Interviewer: The target is a plasmid stabilization protein from Bacteroidia: MSYPVRYSTRAYTEYEEILEYVFENFGANVAAKIDRYFEEMIDHIAVNPYLYPYSNKKKNLRRCVISSQTTLYYRFNGEYVELASFRGNRMNPETLSL

The starting binder is a nanobody, numbered sequentially rather than by an antibody scheme: QVQLVESGGGLVQAGGSLRLSCAVSGRTSSLKYVGWFRQAPGKEREFVAGIHAKLGFTYVADSAKGRFTISRDNAKNSVYLQMDSLKPEDTALYYCAAQDGREVRLRESVEAYDYWGQGTQVTVSS

Folding the sequences together gives this model.
């Protein structure tokens, strides 16, 4: 059982920028691995939206350090998870020591 | 919205090759993945291969690795499945499908795809 997960416009843009950076600098295989890893981590949030702590409780904003270089911020409204932002610098395969 | 039309199915002997095509039309700018699924008689529909609509990197199911290759031609708005070393167990109805990028869903799940073609039959004889 899991909740629907949706990108905000900002999060979608930021996620696609991360994948594009990885694709251009490290190639298609690494980009595919990162995309799969992020989707799996996001699925953990979909199963239990309360899994990660608030970064700002008043704004209902929760924070997941999804990799050593990237932090995912999200909200849960009781019906679905909204991915609010992926924050961080450029993705590096060595920092994704998955 | 988005329309998907498969073609290229047919009868082929084991060990042979076949190339499936999926013509993709409509409002395609929001698509995240285009993929191929298949359904053998009495079985559930299963993921075969997918391609990231914008960046073109690919995913192939374990049962098809080394034998099937997914690709695209942006000029023709088409996605292809090249199937080599075909086996009788590859016999199935093959569907092209597309996933809208607005929701995060597992790319290999049937429920993750919003648009479907009518399917094209592939039959592999011994």
């Amino acid at each position: 059982m899991s909740y629907p997960v949706r990108y905000s416009t900002r999060a979608y843009t930021e996620y696609e920028e991360i994948l594009e950076y990885v694709f251009e600098n490290f190639g298609a295989n690494v980009a595919a691995k990162i995309d799969r890893y992020f989707e799996e981590m996001i699925d953990h949030i979909a199963v239990n939206p309360y899994l990660y702590p608030y970064s700002n409780k008043k704004k209902n904003l929760r924070r997941c350090v999804i990799s050593s270089q990237t932090t995912l911020y999200y909200r849960f409204n009781g019906e679905y998870v909204e991915l609010a932002s992926f924050r961080g610098n450029r993705m590096n395969p060595e920092t994704l020591s998955l | 919205q988005v329309q998907l039309v498969e073609s290229g199915g047919g009868l082929v002997q084991a060990g042979g090759s076949l190339r499936l095509s999926c013509a993709v039309s409509g409002r395609t700018s929001s698509l995240k993945y285009v993929g191929w699924f298949r359904q053998a008689p009495g079985k559930e529909r299963e993921f075969v291969a997918g391609i990231h609509a914008k960046l073109g990197f690919t995913y192939v199911a374990d049962s098809a690795k080394g034998r099937f290759t997914i690709s695209r031609d942006n000029a023709k708005n088409s996605v292809y499945l090249q199937m080599d070393s075909l086996k009788p167990e590859d016999t199935a109805l093959y569907y092209c499908a597309a996933q809208d990028g607005r929701e995060v869903r597992l790319r290999e799940s049937v429920e993750a795809y919003d648009y479907w073609g009518q399917g094209t039959q592939v039959t592999v004889s011994s």

Where does it sit?

Designer: Against a helical face and a neighbouring strand. All structures and outcomes here are computed predictions, and real binding may differ.

Interviewer: Round one is Y59L+R102D. In CDR2, Y59 touches target A32 and hydrogen-bonds to target D35; in CDR3, R102 pairs backbones with target Y7. Should I expect binding to change?

Designer: Yes, it is predicted to be much worse. No reliable pose emerges, so neither mutation can be singled out.

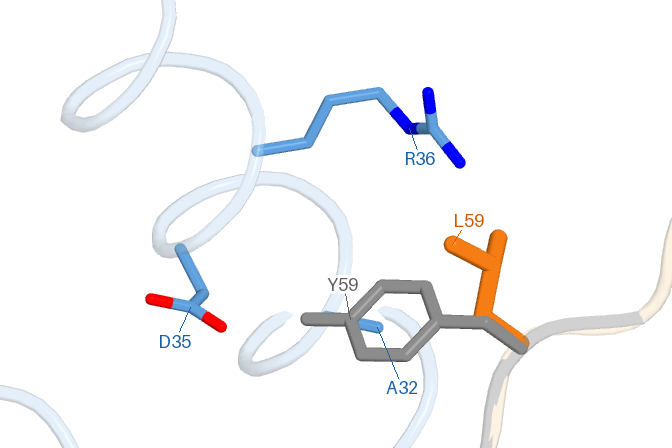
Y59L overlaid on the earlier pose near target A32, D35 and R36, with the old side chain gray, the new orange and the target blue. Each close-up shows one of several predicted models, with close polar atoms joined by dashes; the discussion ignores those that don't recur across predictions.

Interviewer: Take Y33L+R102Y+E108D. Besides R102's backbone pairing, this involves CDR1's Y33, hydrogen-bonded to target D35 and E39, and CDR3's E108, salt-bridged to target R36. True or false: binding suffers.

Designer: True, as predicted binding falls. The placement is uncertain, though leucine cannot supply tyrosine's hydrogen bonds.

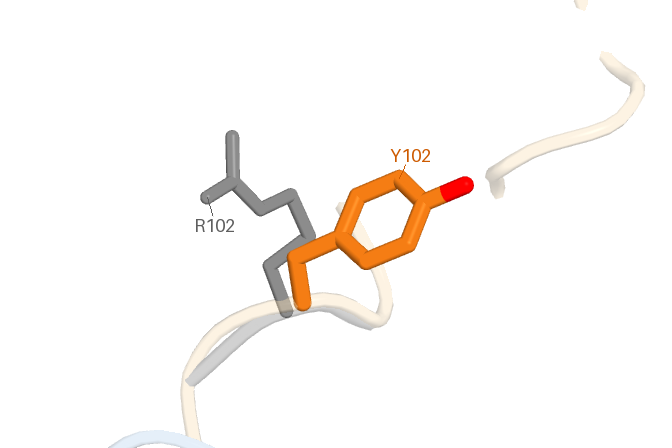
R102Y, with no target residue close enough to draw.

Interviewer: In F57L+Y59F+E108G, Y59 and E108 change alongside CDR2's F57, which rests on target F23, A28, A31, A32 and D35. Where does that stand against the incumbent, our best so far?

Designer: Behind in predicted binding, without a dependable pose. A smaller hydrophobe, a missing hydroxyl and a lost charge could each contribute.

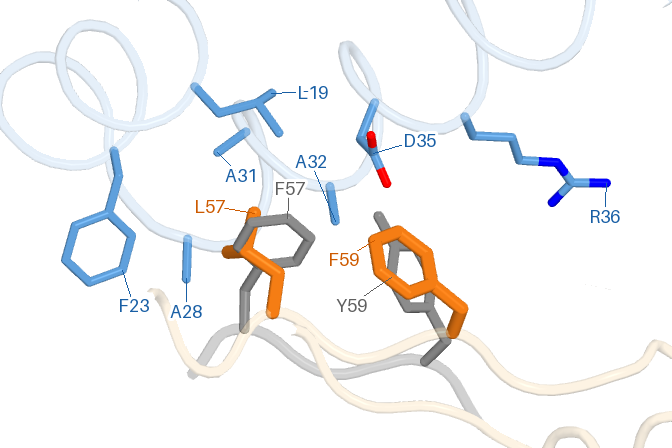
F57L+Y59F near target F23, A32 and D35.

Interviewer: R102F+R107T replaces two CDR3 arginines. R107 salt-bridges target D35 and E39 but lies against the positive target R36. Does binding stay intact?

Designer: It is predicted to be about the same, so the incumbent stays. F102 keeps the backbone bond and T107 hydrogen-bonds to target E39, while binder K32 loses its bond to target Y7. Relief from charge repulsion may offset the lost salt bridges.

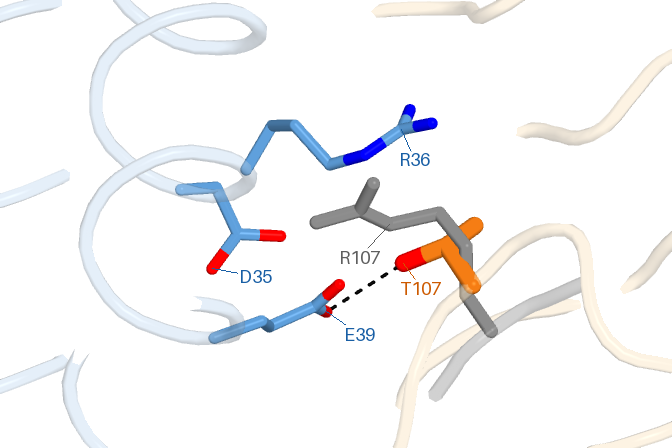
R107T near target D35, R36 and E39.

Interviewer: Next is L55F+R102G+V104I. CDR2's L55 touches target L19 and E20. V104, like R102, pairs with the strand, bonding to target V5 and nestling against target V5, Y7 and I42. True or false: this costs binding.

Designer: True, in the model. With no trustworthy pose, I can only suggest that glycine loosens the loop or isoleucine crowds the strand.

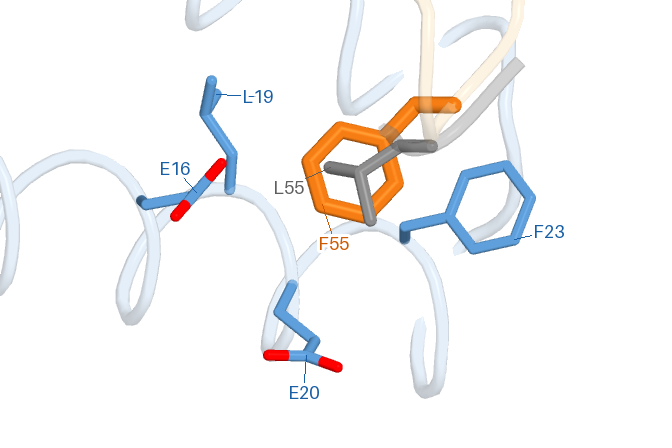
L55F near target E16, L19, E20 and F23.

Interviewer: F57L+Y59F+V104T alters those CDR2 helix contacts again, plus V104 on the strand. Where does it stand?

Designer: Far behind, by prediction, and its position is unresolved. It differs from round three only at 104 and 108, hinting that polar threonine suits that hydrophobic spot poorly.

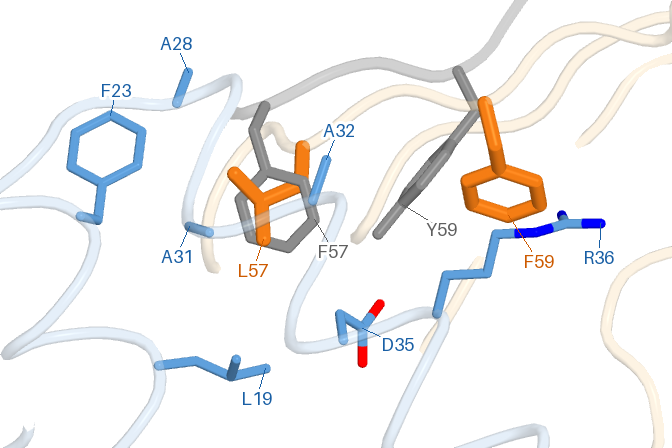
F57L+Y59F beside target F23, A28, A31, A32 and D35.

Interviewer: Consider H52Y+L55F in CDR2. H52 only grazes target E16 and L19, while L55 meets target L19 and E20. Should binding change?

Designer: Yes, predicted binding improves, and this becomes the incumbent. Y52 hydrogen-bonds to target E16 and lies against target L19 and D35; F55 covers target E16, L19 and E20. The larger rings probably fill the interface better, though their shares are unknown.

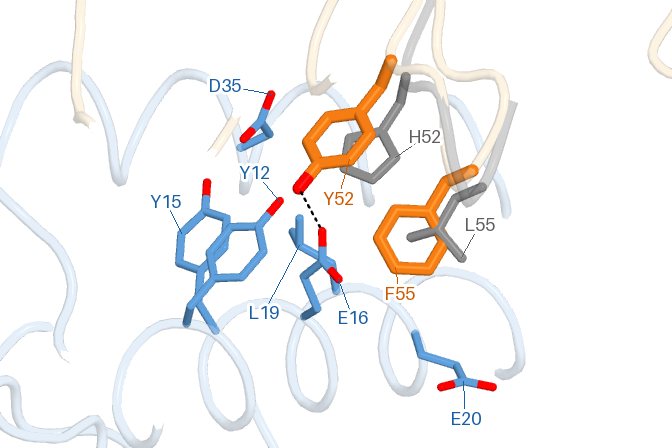
H52Y+L55F near target E16, L19, E20 and D35.

Interviewer: Y52R+R105D+L106F replaces that tyrosine and two CDR3 residues: R105 brushes target E39, and L106 leans on it. True or false: binding drops.

Designer: True, it is expected to, and no clear pose forms. Aspartate near target E39 might be repelled.

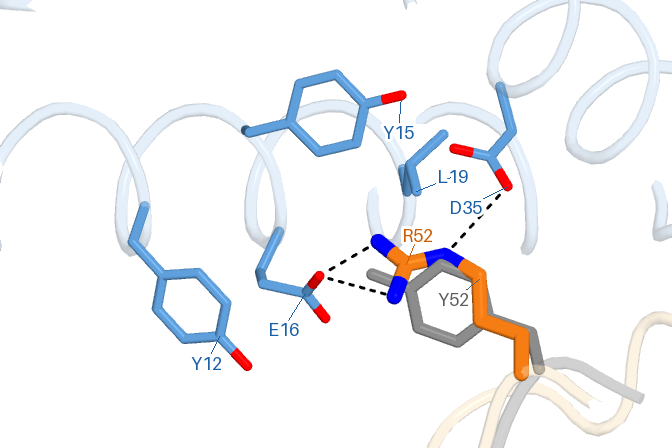
Y52R near target E16, L19 and D35.

Interviewer: Now R102L+V104A+D114N, all in CDR3. In this incumbent, R102 merely skims target R6, Y7 and T9, V104 retains its contacts, and D114 has no steady partner. Ahead, behind or level?

Designer: Far ahead in predicted binding, so all three carry forward. L102 pairs backbones with target Y7 and touches target Y12. A104 keeps the bond to target V5 and contacts target R6 instead of I42. Binder D100 gains a salt bridge to target R6. Plausibly the loop sits better along the strand, but no mutation is isolated.

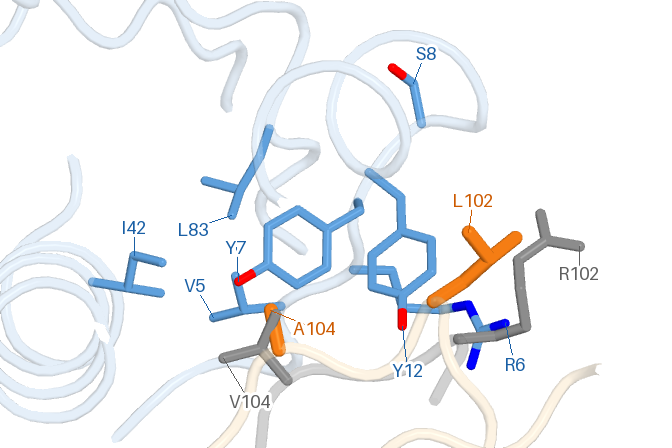
R102L+V104A near target V5, R6, Y7 and Y12.

Interviewer: In F55H+G101F+L106F, F55 starts on target L19 and E20, CDR3's G101 hardly reaches target Y7 and Y12, and L106 rests on target E39 and D43. Is binding left intact?

Designer: No, it is predicted to fall sharply. H55 hydrogen-bonds to target E16 and F101 reaches target Y12, but F106 loses target D43. These contacts don't explain so large a drop.

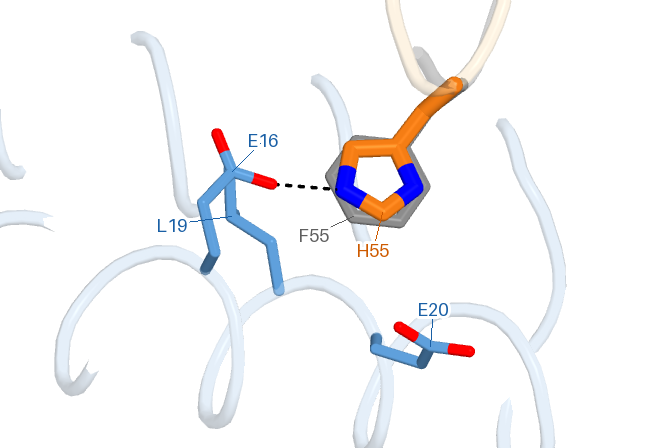
F55H near target E16, L19 and E20.

Interviewer: F55L+L102P+R107L changes F55 on the helix, L102 on target Y7 and Y12, and R107, salt-bridged to target E39. True or false: binding weakens.

Designer: True, as modelled. P102 keeps the backbone bond but leaves target Y12, and L107 touches target R36 instead of E39. Binder Y52 also loses its bond to target E16. These losses probably outweigh gains such as L55 reaching target F23.

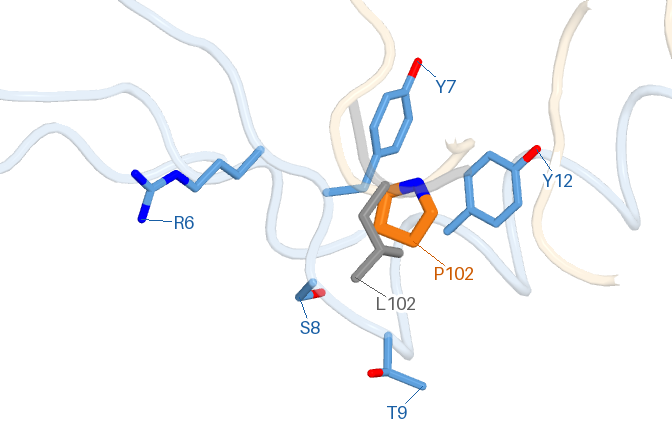
L102P near target Y7, T9 and Y12.

Interviewer: F55W+F57I+R107F swaps both helix-facing phenylalanines and the same arginine. Where does it land?

Designer: Far behind, the prediction says. W55 adds target E16, but I57 loses target A28 and A31, and F107 gives up target E39. Thinner packing and the lost charge pair may both matter.

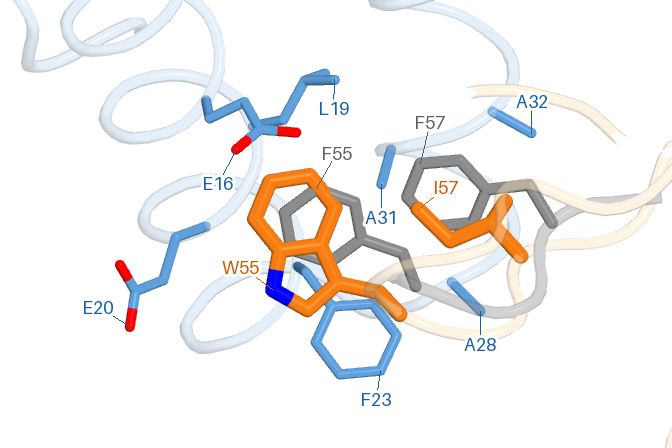
F55W+F57I near target L19, E20, F23 and A32.

Interviewer: With R105Y+R107K, R105 only skirts target Y3, P4, V5 and E39, while R107 holds target E39. Should I expect a change?

Designer: Yes, a large predicted loss. K107 salt-bridges target D35 and E39, and Y105 makes little contact. However, binder D100 and A104 both let go of target R6, so the cost may arise along the strand.

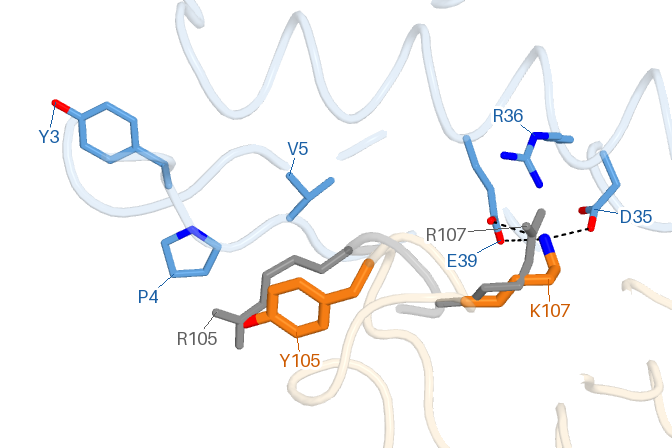
R105Y+R107K near target P4, D35 and E39.

Interviewer: F55Y+F57K changes the rings lying on target L19 and E20 and on the target's F23 and alanine patch. True or false: binding is lost.

Designer: True, heavily so in the prediction, with no credible pose. Charged lysine probably suits that nonpolar patch badly.

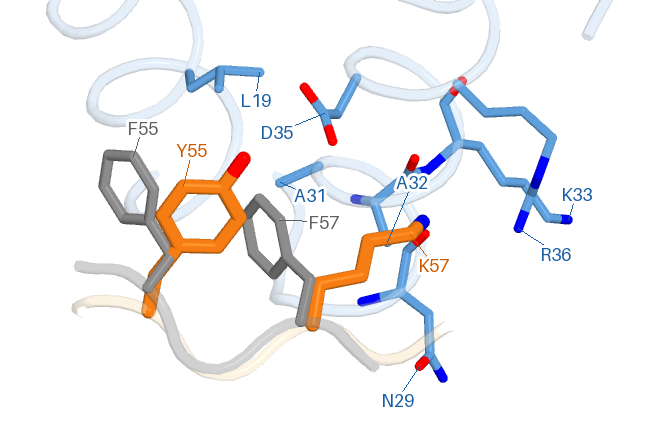
F55Y+F57K overlaid on the earlier pose near target L19, A31, A32 and D35.

Interviewer: Y52R+F57L+R105L replaces Y52, bonded to target E16, F57 on that patch, and the loosely engaged R105. How does it compare?

Designer: It is computed to trail far behind. R52 salt-bridges target E16 and D35, but L57 loses target A32, and binder K32 and D100 lose their strand bonds. The new charge pairs apparently cannot compensate.

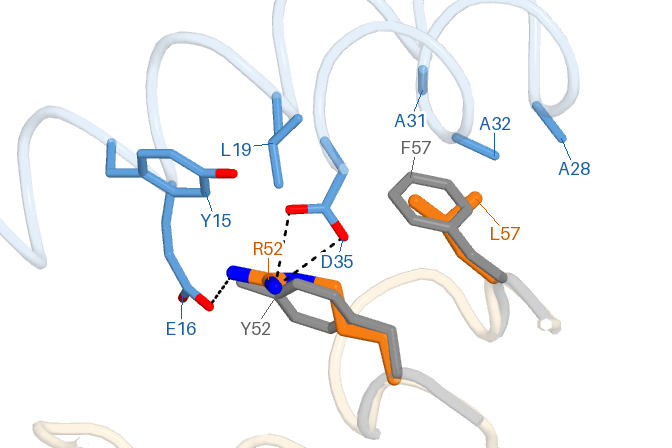
Y52R+F57L near target E16, L19, A32 and D35.

Interviewer: In Y52K+Y59W+G101I, the tyrosines hydrogen-bond to target E16 and D35 respectively, and G101 scarcely meets target Y7 and Y12. Does binding hold or change?

Designer: It is predicted to improve, giving a new incumbent. K52 salt-bridges target D35, I101 rests on target Y12, and W59 has no steady contact. Binder F55 gains target F23 and binder E108 pairs with target R36, although binder K32 and Y33 each lose a hydrogen bond. Added packing and charge pairing may together explain the gain.

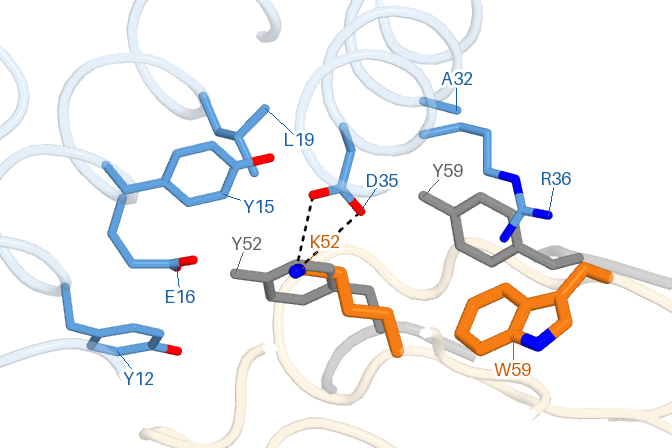
Y52K+Y59W near target E16, A32 and D35.

Interviewer: Which design is best overall?

Designer: That one, predicted to bind far better than the start. It carries H52K+L55F+Y59W+G101I+R102L+V104A+D114N: QVQLVESGGGLVQAGGSLRLSCAVSGRTSSLKYVGWFRQAPGKEREFVAGIKAKFGFTWVADSAKGRFTISRDNAKNSVYLQMDSLKPEDTALYYCAAQDILEARLRESVEAYNYWGQGTQVTVSS

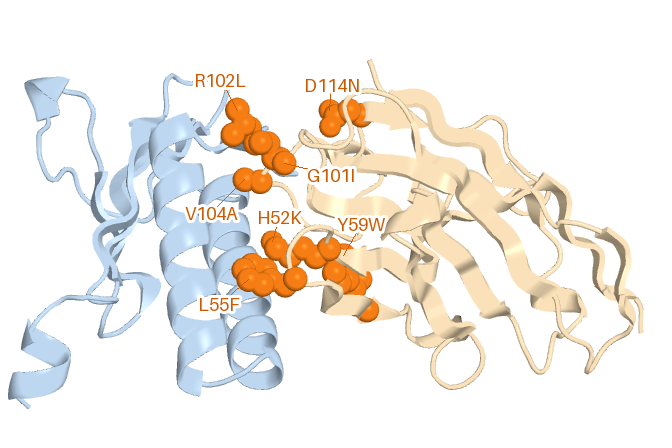
The final complex, with the target pale blue, the binder pale orange and side chains differing from the start as orange spheres.

Interviewer: So what does this target want from a binder?

Designer: Along the strand, the predictions favor backbone pairing from binder 102 and 104 to target Y7 and V5. The best combination has a small residue at 104, aliphatic side chains at 101 and 102 against target Y12, and acids at 100 and 103 for target R6.

On the helices, they favor phenylalanines at binder 55 and 57 over target L19, F23 and the alanines, with leucine at 106. Binder K52, K54 and R107 meet the target's acids, while binder E108 meets target R36.

They disfavor variants that replace F57, put phenylalanine at 106 or loosen the hold on target R6, even when salt bridges appear elsewhere. Because the mutations come in groups, each single-position preference remains an inference.